User: One lysine on a target helix, ringed by acidic and aromatic binder side chains, marks this site on a DUF1722 domain-containing protein from Salinicoccus. The binder is a nanobody.

Target: MKERGRIEQLWAHEKYSVMYHSQSHYERIRAALKNEPTFETVVSLIESAKAVPPAQGSMTNAFDHMWGYFKNICNEAEKEQYREMKRAFLSGNIAGATLITFLHHLSEKYEVDYLLQSSLLQSEE

Starting nanobody: DVQLVESGGGLVQPGGSLRLSCAYSGSLSRNFYIDWYRQAPGKERELVAGIYIVGGSGADSTNYADSVKGRFTISRDSAKNTVYLQMNSLKPEDTAVYYCNAEVPRRFPTRFYWGQGTQVTVSS

Predicted complex (target, then binder):
Amino acid sequence: MKERGRIEQLWAHEKYSVMYHSQSHYERIRAALKNEPTFETVVSLIESAKAVPPAQGSMTNAFDHMWGYFKNICNEAEKEQYREMKRAFLSGNIAGATLITFLHHLSEKYEVDYLLQSSLLQSEE
Amino acid sequence: DVQLVESGGGLVQPGGSLRLSCAYSGSLSRNFYIDWYRQAPGKERELVAGIYIVGGSGADSTNYADSVKGRFTISRDSAKNTVYLQMNSLKPEDTAVYYCNAEVPRRFPTRFYWGQGTQVTVSS
Repeated sequence: MKERGRIEQLWAHEKYSVMYHSQSHYERIRAALKNEPTFETVVSLIESAKAVPPAQGSMTNAFDHMWGYFKNICNEAEKEQYREMKRAFLSGNIAGATLITFLHHLSEKYEVDYLLQSSLLQSEE
Repeated sequence: DVQLVESGGGLVQPGGSLRLSCAYSGSLSRNFYIDWYRQAPGKERELVAGIYIVGGSGADSTNYADSVKGRFTISRDSAKNTVYLQMNSLKPEDTAVYYCNAEVPRRFPTRFYWGQGTQVTVSS
């Protein structure tokens, strides 16, 4: 059971980075986690996922999933800012790093520890 | 606790259709996954289709295994707390026990729950 605990910690840390890189790899890992994997297998699957260059669609999906933590607790200005930043991102006018920084800021403001421990929000990209 | 009850399995000829239902109840989070898995004898459980159910004003998202894309459709009726798997153009290789799974992704550790399964047999 110690191995499962390590796997769960790794997954909580990496899941949004995986989703950001590839939705299909994210779904494969979700399924693999239900078939009693080894820690080494999960590490390998995560490394494979993060090797996929992120595309606009997978990045947007990760942003929307993390945004779900805030949309019912944040103020109207923050909702408008997310909508505007997402629109600008989809138009190619801002980088994904700008949205990451915004979501990190909201995680700090609203004390969302699960997101603060996410490797995606801790990235310097 | 969360309970999942599958229904709608049966015997069907190749090319036929079935609709599976997964009724869920209990303490699920606002956002959660309902996934369909299947397991043929001697094989590992494999993901068939999934739906990420979003409470409030968000949109649900769906995913499908390559082997079922274009033939199977996952949907939900939130008023009945039920997820459906519409299976069209069934093939003998779709024969398996189909399981409903619920996953609460914003929890550490990840919590997920299995139903008891419903048999689907595609045979002439």

How do they meet?

Model: All structures and binding effects here are predictions, with no binder made or assayed. Numbering runs sequentially along each chain, not by an antibody scheme. The lysine is target K34. It and target R30 form salt bridges with binder D35 and E103, while binder Y37, F112 and W114 lie against K34. Each candidate is compared with the baseline, the best design so far.

User: Binder Y33 in CDR1 hydrogen-bonds to target Y26 and rests on target R30, near D35's salt bridges. What do Y33F and D35E do?

Model: The pair underperforms in silico, with no reliable pose. Either the missing hydroxyl or the longer acid could be responsible.

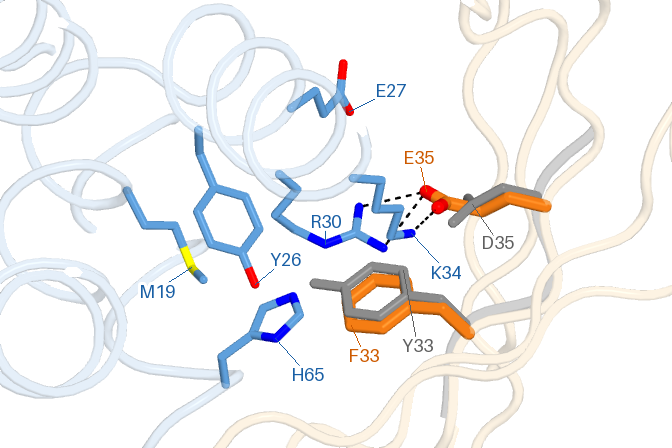
Y33F and D35E near target Y26, R30 and K34, with old side chains gray, new ones orange and target residues blue. Here and below, any dashes link polar atoms that lie close in one sampled model; a bond that most other predictions lack is treated as absent in the text.

User: Binder Y52 in CDR2 lies against target H65. How does Y52W fare?

Model: It is computed to be strongly unfavorable. No dependable pose emerges, perhaps because the larger ring fits poorly.

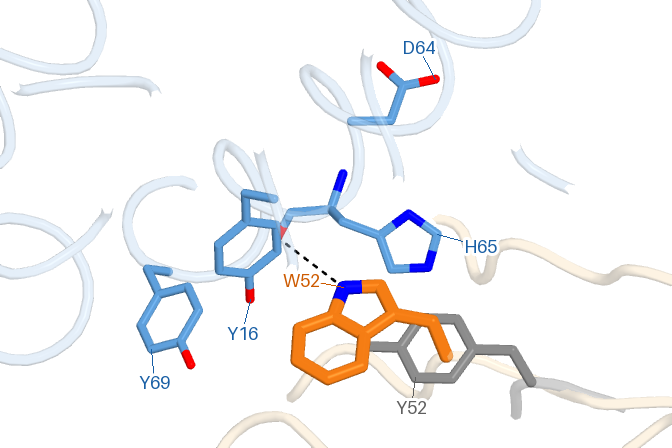
Y52W near target H65 and Y69.

User: And E103L, at the CDR3 acid bridging target R30 and K34?

Model: This candidate underperforms badly in silico. Its placement is uncertain, but leucine cannot form salt bridges, so both positive charges probably lose a partner.

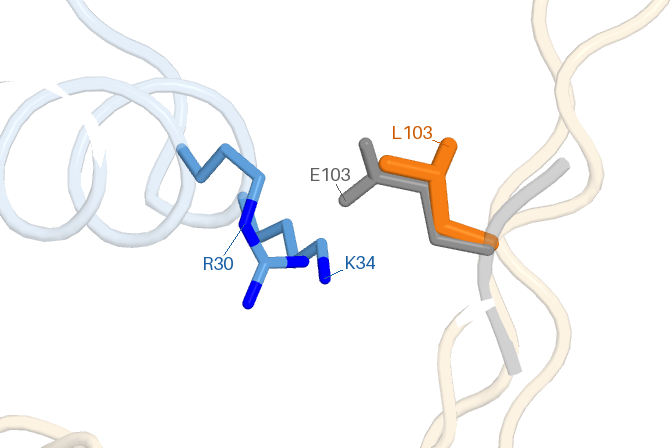
E103L overlaid on the earlier pose, beside target R30 and K34.

User: Binder G58 in CDR2 grazes target K71, and R107 in CDR3 has no lasting contact. What about G58F with R107L?

Model: Together they are computed to be very unfavorable, leaving the pose unresolved. The sparse original contacts don't explain why.

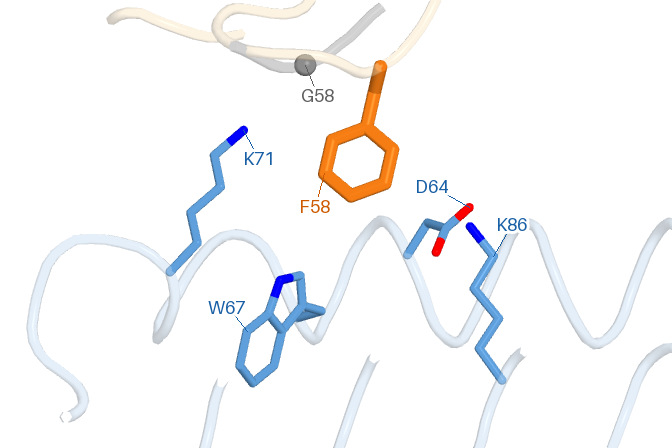
G58F near target W67 and K71.

User: Binder F108 in CDR3 sits against target E8, Q9 and A12. What happens with F108Y?

Model: It underperforms severely in silico and finds no trustworthy pose. The added hydroxyl may be hard to bury against that helix.

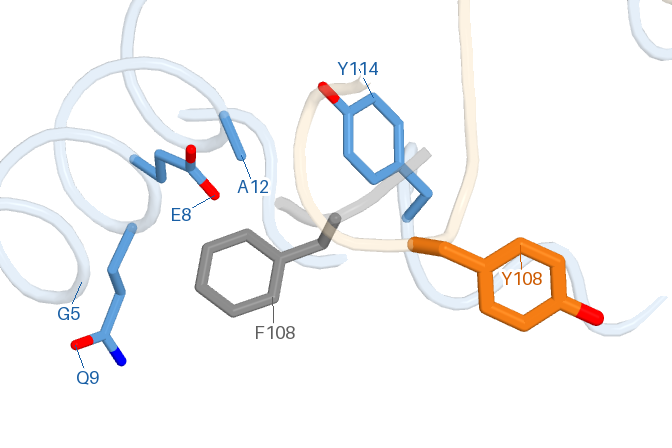
F108Y near target E8, Q9 and A12.

User: D35Y and P109H change an acid paired with target R30 and K34 and a CDR3 proline touching target E8. The result?

Model: The combination is computed to be highly unfavorable, without a settled pose. Losing the charge is a plausible cause, though neither mutation is isolated.

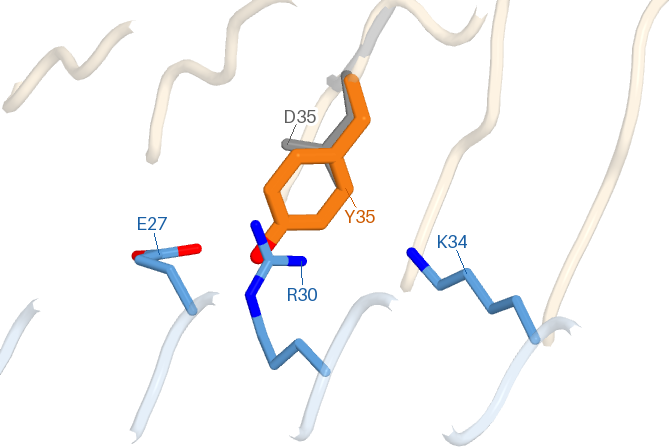
D35Y overlaid on the earlier pose, beside target R30 and K34.

User: Binder T110 in CDR3 hydrogen-bonds to target E8 through both backbone and side chain. What if T110V accompanies Y33R, at target Y26's partner?

Model: In silico, that underperforms by a wide margin. The geometry is unclear, but both hydroxyls disappear, and arginine may repel target R30.

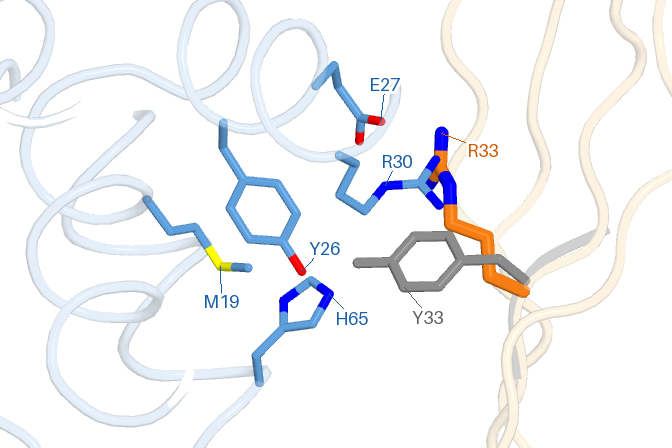
Y33R overlaid on the earlier pose, beside target Y26 and R30.

User: And Y33F alone, at the ring contacting target Y26 and R30?

Model: It is computed to be strongly unfavorable, with no reliable pose. Only the hydroxyl is removed, suggesting that its bond to Y26 matters. Why the loss is milder alongside D35E remains unexplained.

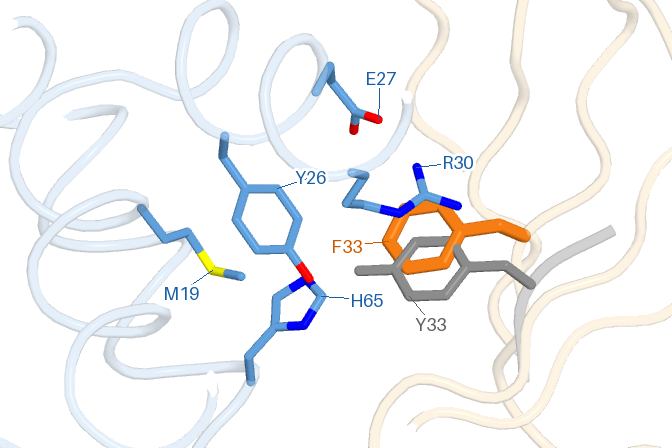
Y33F near target Y26 and R30.

User: Binder S57 in CDR2 has no stable contact, while F112 in CDR3 leans on target K34. How about S57D with F112Y?

Model: This candidate outperforms the start in silico and becomes the baseline. D57 still lacks a steady partner and Y112 stays against K34, so the contacts reveal neither the reason nor which mutation helps.

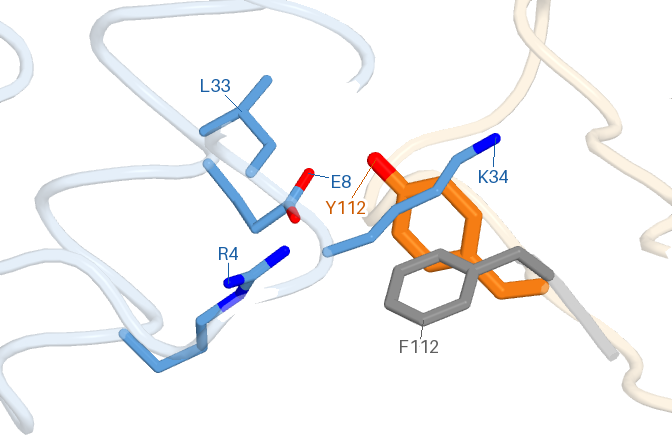
F112Y near target E8, L33 and K34.

User: What about D35R, at the acid bridging target R30 and K34, with G56Q, at a CDR2 glycine lacking a regular partner?

Model: They are computed to be very unfavorable, and the pose is undetermined. Arginine beside two positive target residues probably turns attraction into repulsion.

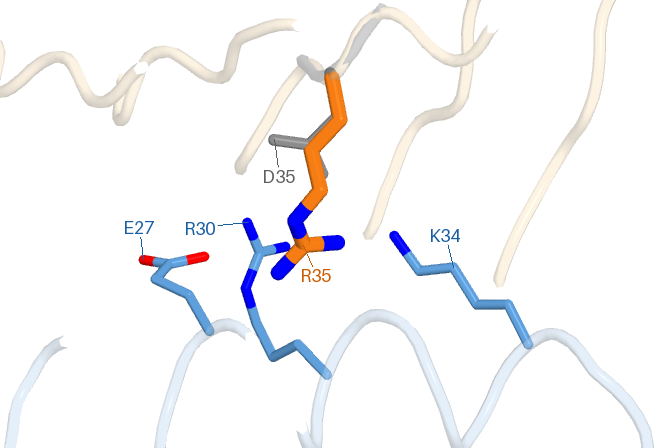
D35R overlaid on the earlier pose, beside target R30 and K34.

User: Binder R106 in CDR3 rests on target Y69, and T110 bonds to target E8. What do R106K and T110S do?

Model: They underperform in silico. K106 keeps the Y69 contact and S110 still hydrogen-bonds to E8, but the backbone bond is gone. Threonine's branching may help hold the loop in position, although the lysine could also contribute.

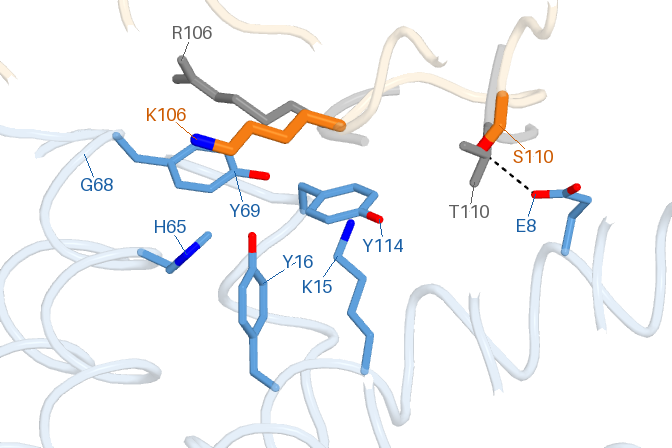
R106K and T110S near target Y69 and E8.

User: The binder's own R30, in CDR1, brushes target N72. What comes of R30G?

Model: The mutation is computed to be favorable and joins S57D and F112Y in the baseline. Glycine makes no persistent contact, but binder G55 gains a backbone hydrogen bond to target K71, E103 settles against target R30, and F108 meets target Y114. Removing the long side chain may let the loops seat differently.

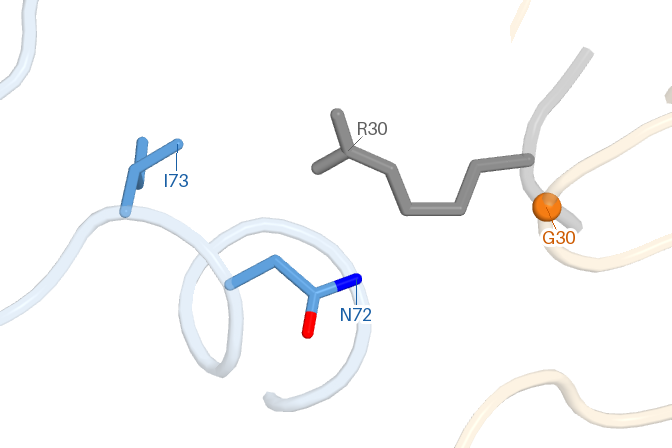
Binder R30G near target N72 and I73.

User: How do Y33D and Y52W fare, replacing the tyrosine at target Y26 and R30 and the one at target H65?

Model: They underperform heavily in silico, yielding no credible pose. Both tyrosines' original fit is probably lost, and an acid near target R30 does not appear to compensate.

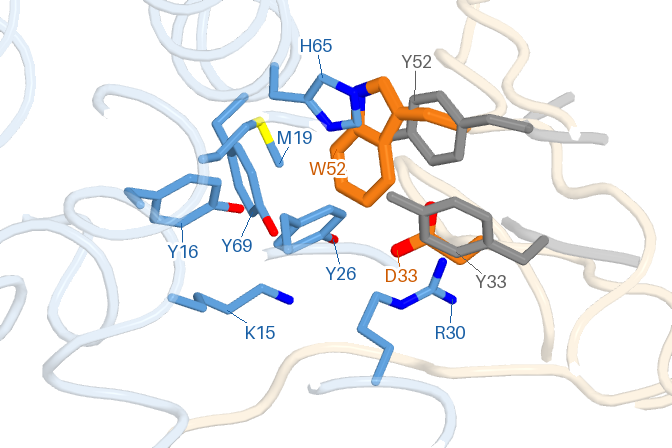
Y33D and Y52W near target Y26, R30 and H65.

User: Y52S shrinks the residue on target H65, while V54L enlarges a CDR2 residue skimming target K71. What follows?

Model: This pair is computed to be highly unfavorable. Placement is uncertain, but serine may be too small to replace the ring against H65.

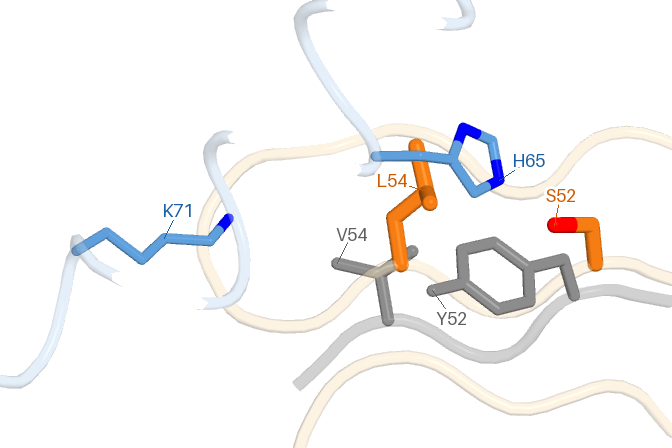
Y52S and V54L near target H65 and K71.

User: And Y33N with Y112N, exchanging the rings on target Y26, R30 and K34 for amides?

Model: The candidate greatly underperforms in silico. N33 touches target R30 without bonding to Y26, N112 hardly reaches K34, and binder T110 loses its hydrogen bonds to target E8. The short amides probably cannot fill the rings' space.

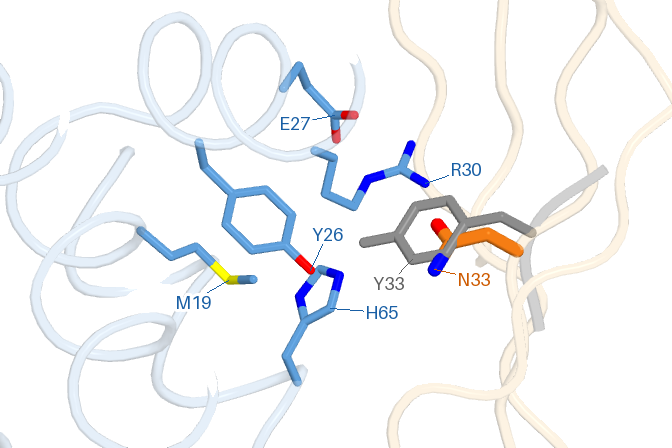
Y33N near target Y26 and R30.

User: Binder N101 in CDR3 hydrogen-bonds to target K34, which D35 also holds. What about D35Q with N101Q?

Model: These are computed to be strongly unfavorable, with no clear pose. Neutralizing one partner and lengthening both may disrupt the arrangement around K34.

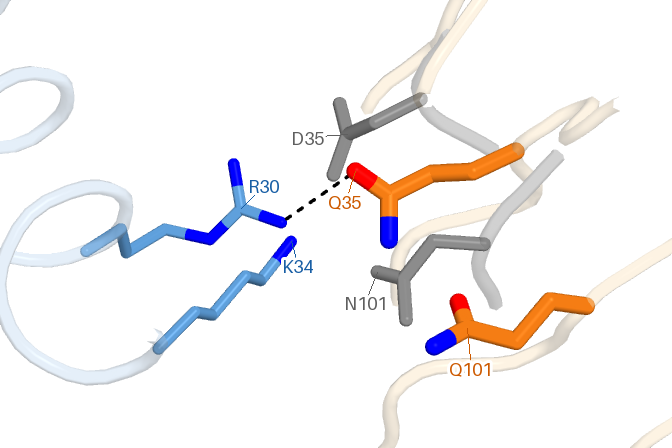
D35Q and N101Q near target R30 and K34.

User: On the present baseline, what does Y52W do at the contact with target H65?

Model: It underperforms sharply in silico. W52 touches H65 and even hydrogen-bonds to it, but binder P105 and R106 lose hydrogen bonds to target K15 and G68, and F108 leaves target A12. The bulkier ring seems to gain a local bond at CDR3's expense.

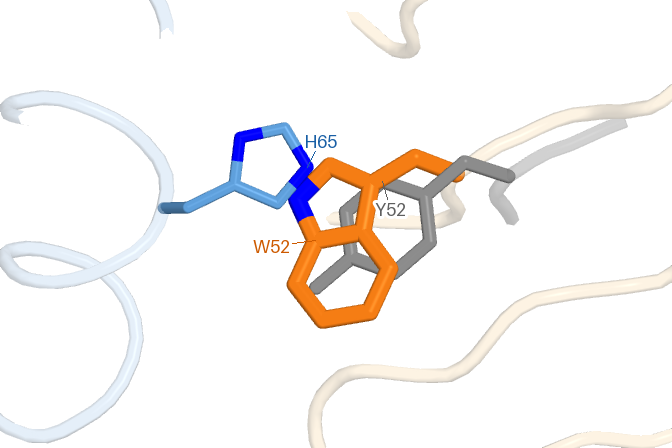
Y52W beside target H65.

User: Binder P109 touches target E8, and Y112 lies on target K34. How do P109A and Y112F fare?

Model: They are computed to be strongly favorable, and both enter the baseline. A109 contacts target E8 and Q9, while F112 contacts E8, L33 and K34. Binder N31 gains a hydrogen bond to target G68's backbone, E103 gains one to target W11, and E44 meets target N35. Binder G55 loses its bond to K71, and N63 and E103 stop nestling against target E27 and R30, respectively. Removing proline's constraint may let CDR3 resettle, but neither mutation is isolated.

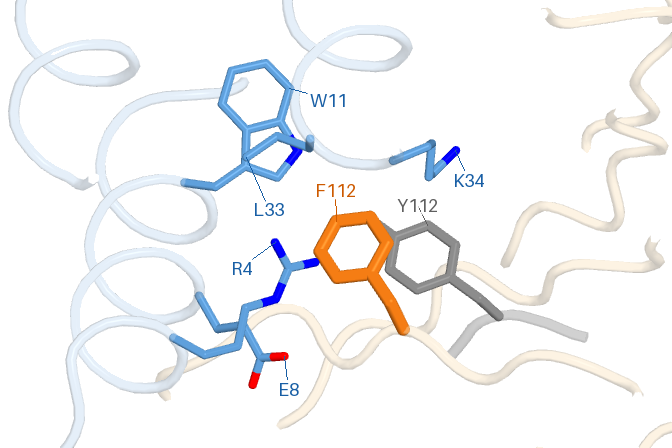
Y112F near target E8, L33 and K34.

User: Which design comes out best overall?

Model: That candidate, which far outperforms the start in silico and has a confidently predicted interface. It carries R30G, S57D and P109A, with position 112 back to phenylalanine.

Final nanobody: DVQLVESGGGLVQPGGSLRLSCAYSGSLSGNFYIDWYRQAPGKERELVAGIYIVGGDGADSTNYADSVKGRFTISRDSAKNTVYLQMNSLKPEDTAVYYCNAEVPRRFATRFYWGQGTQVTVSS

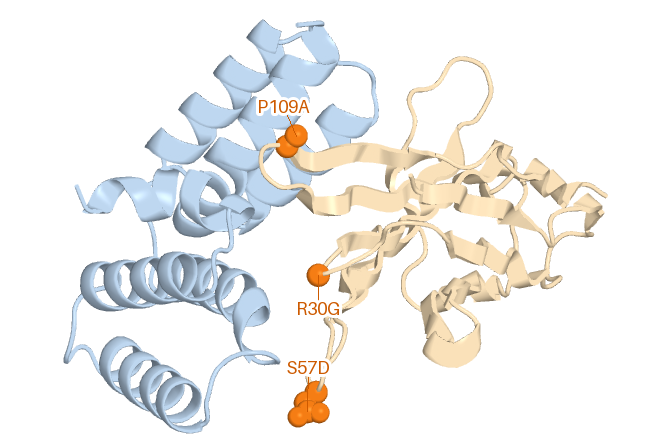
The final complex, with the target pale blue, the binder pale orange and side chains differing from the start as orange spheres.

User: What does this target want from a binder?

Model: The predictions favor acids at binder 35 and 103 facing target R30 and K34, with N101 and the aromatic Y37, F112 and W114 surrounding that lysine. They favor tyrosine at 33, apparently for its bond to target Y26, and at 52 against target H65. Near target E8, they prefer the combination of small A109, hydrogen-bonding T110 and hydrophobic F112. Glycine suits binder position 30.

They disfavor candidates that neutralize or reverse those acids, replace either of those tyrosines, or add a hydroxyl to F108.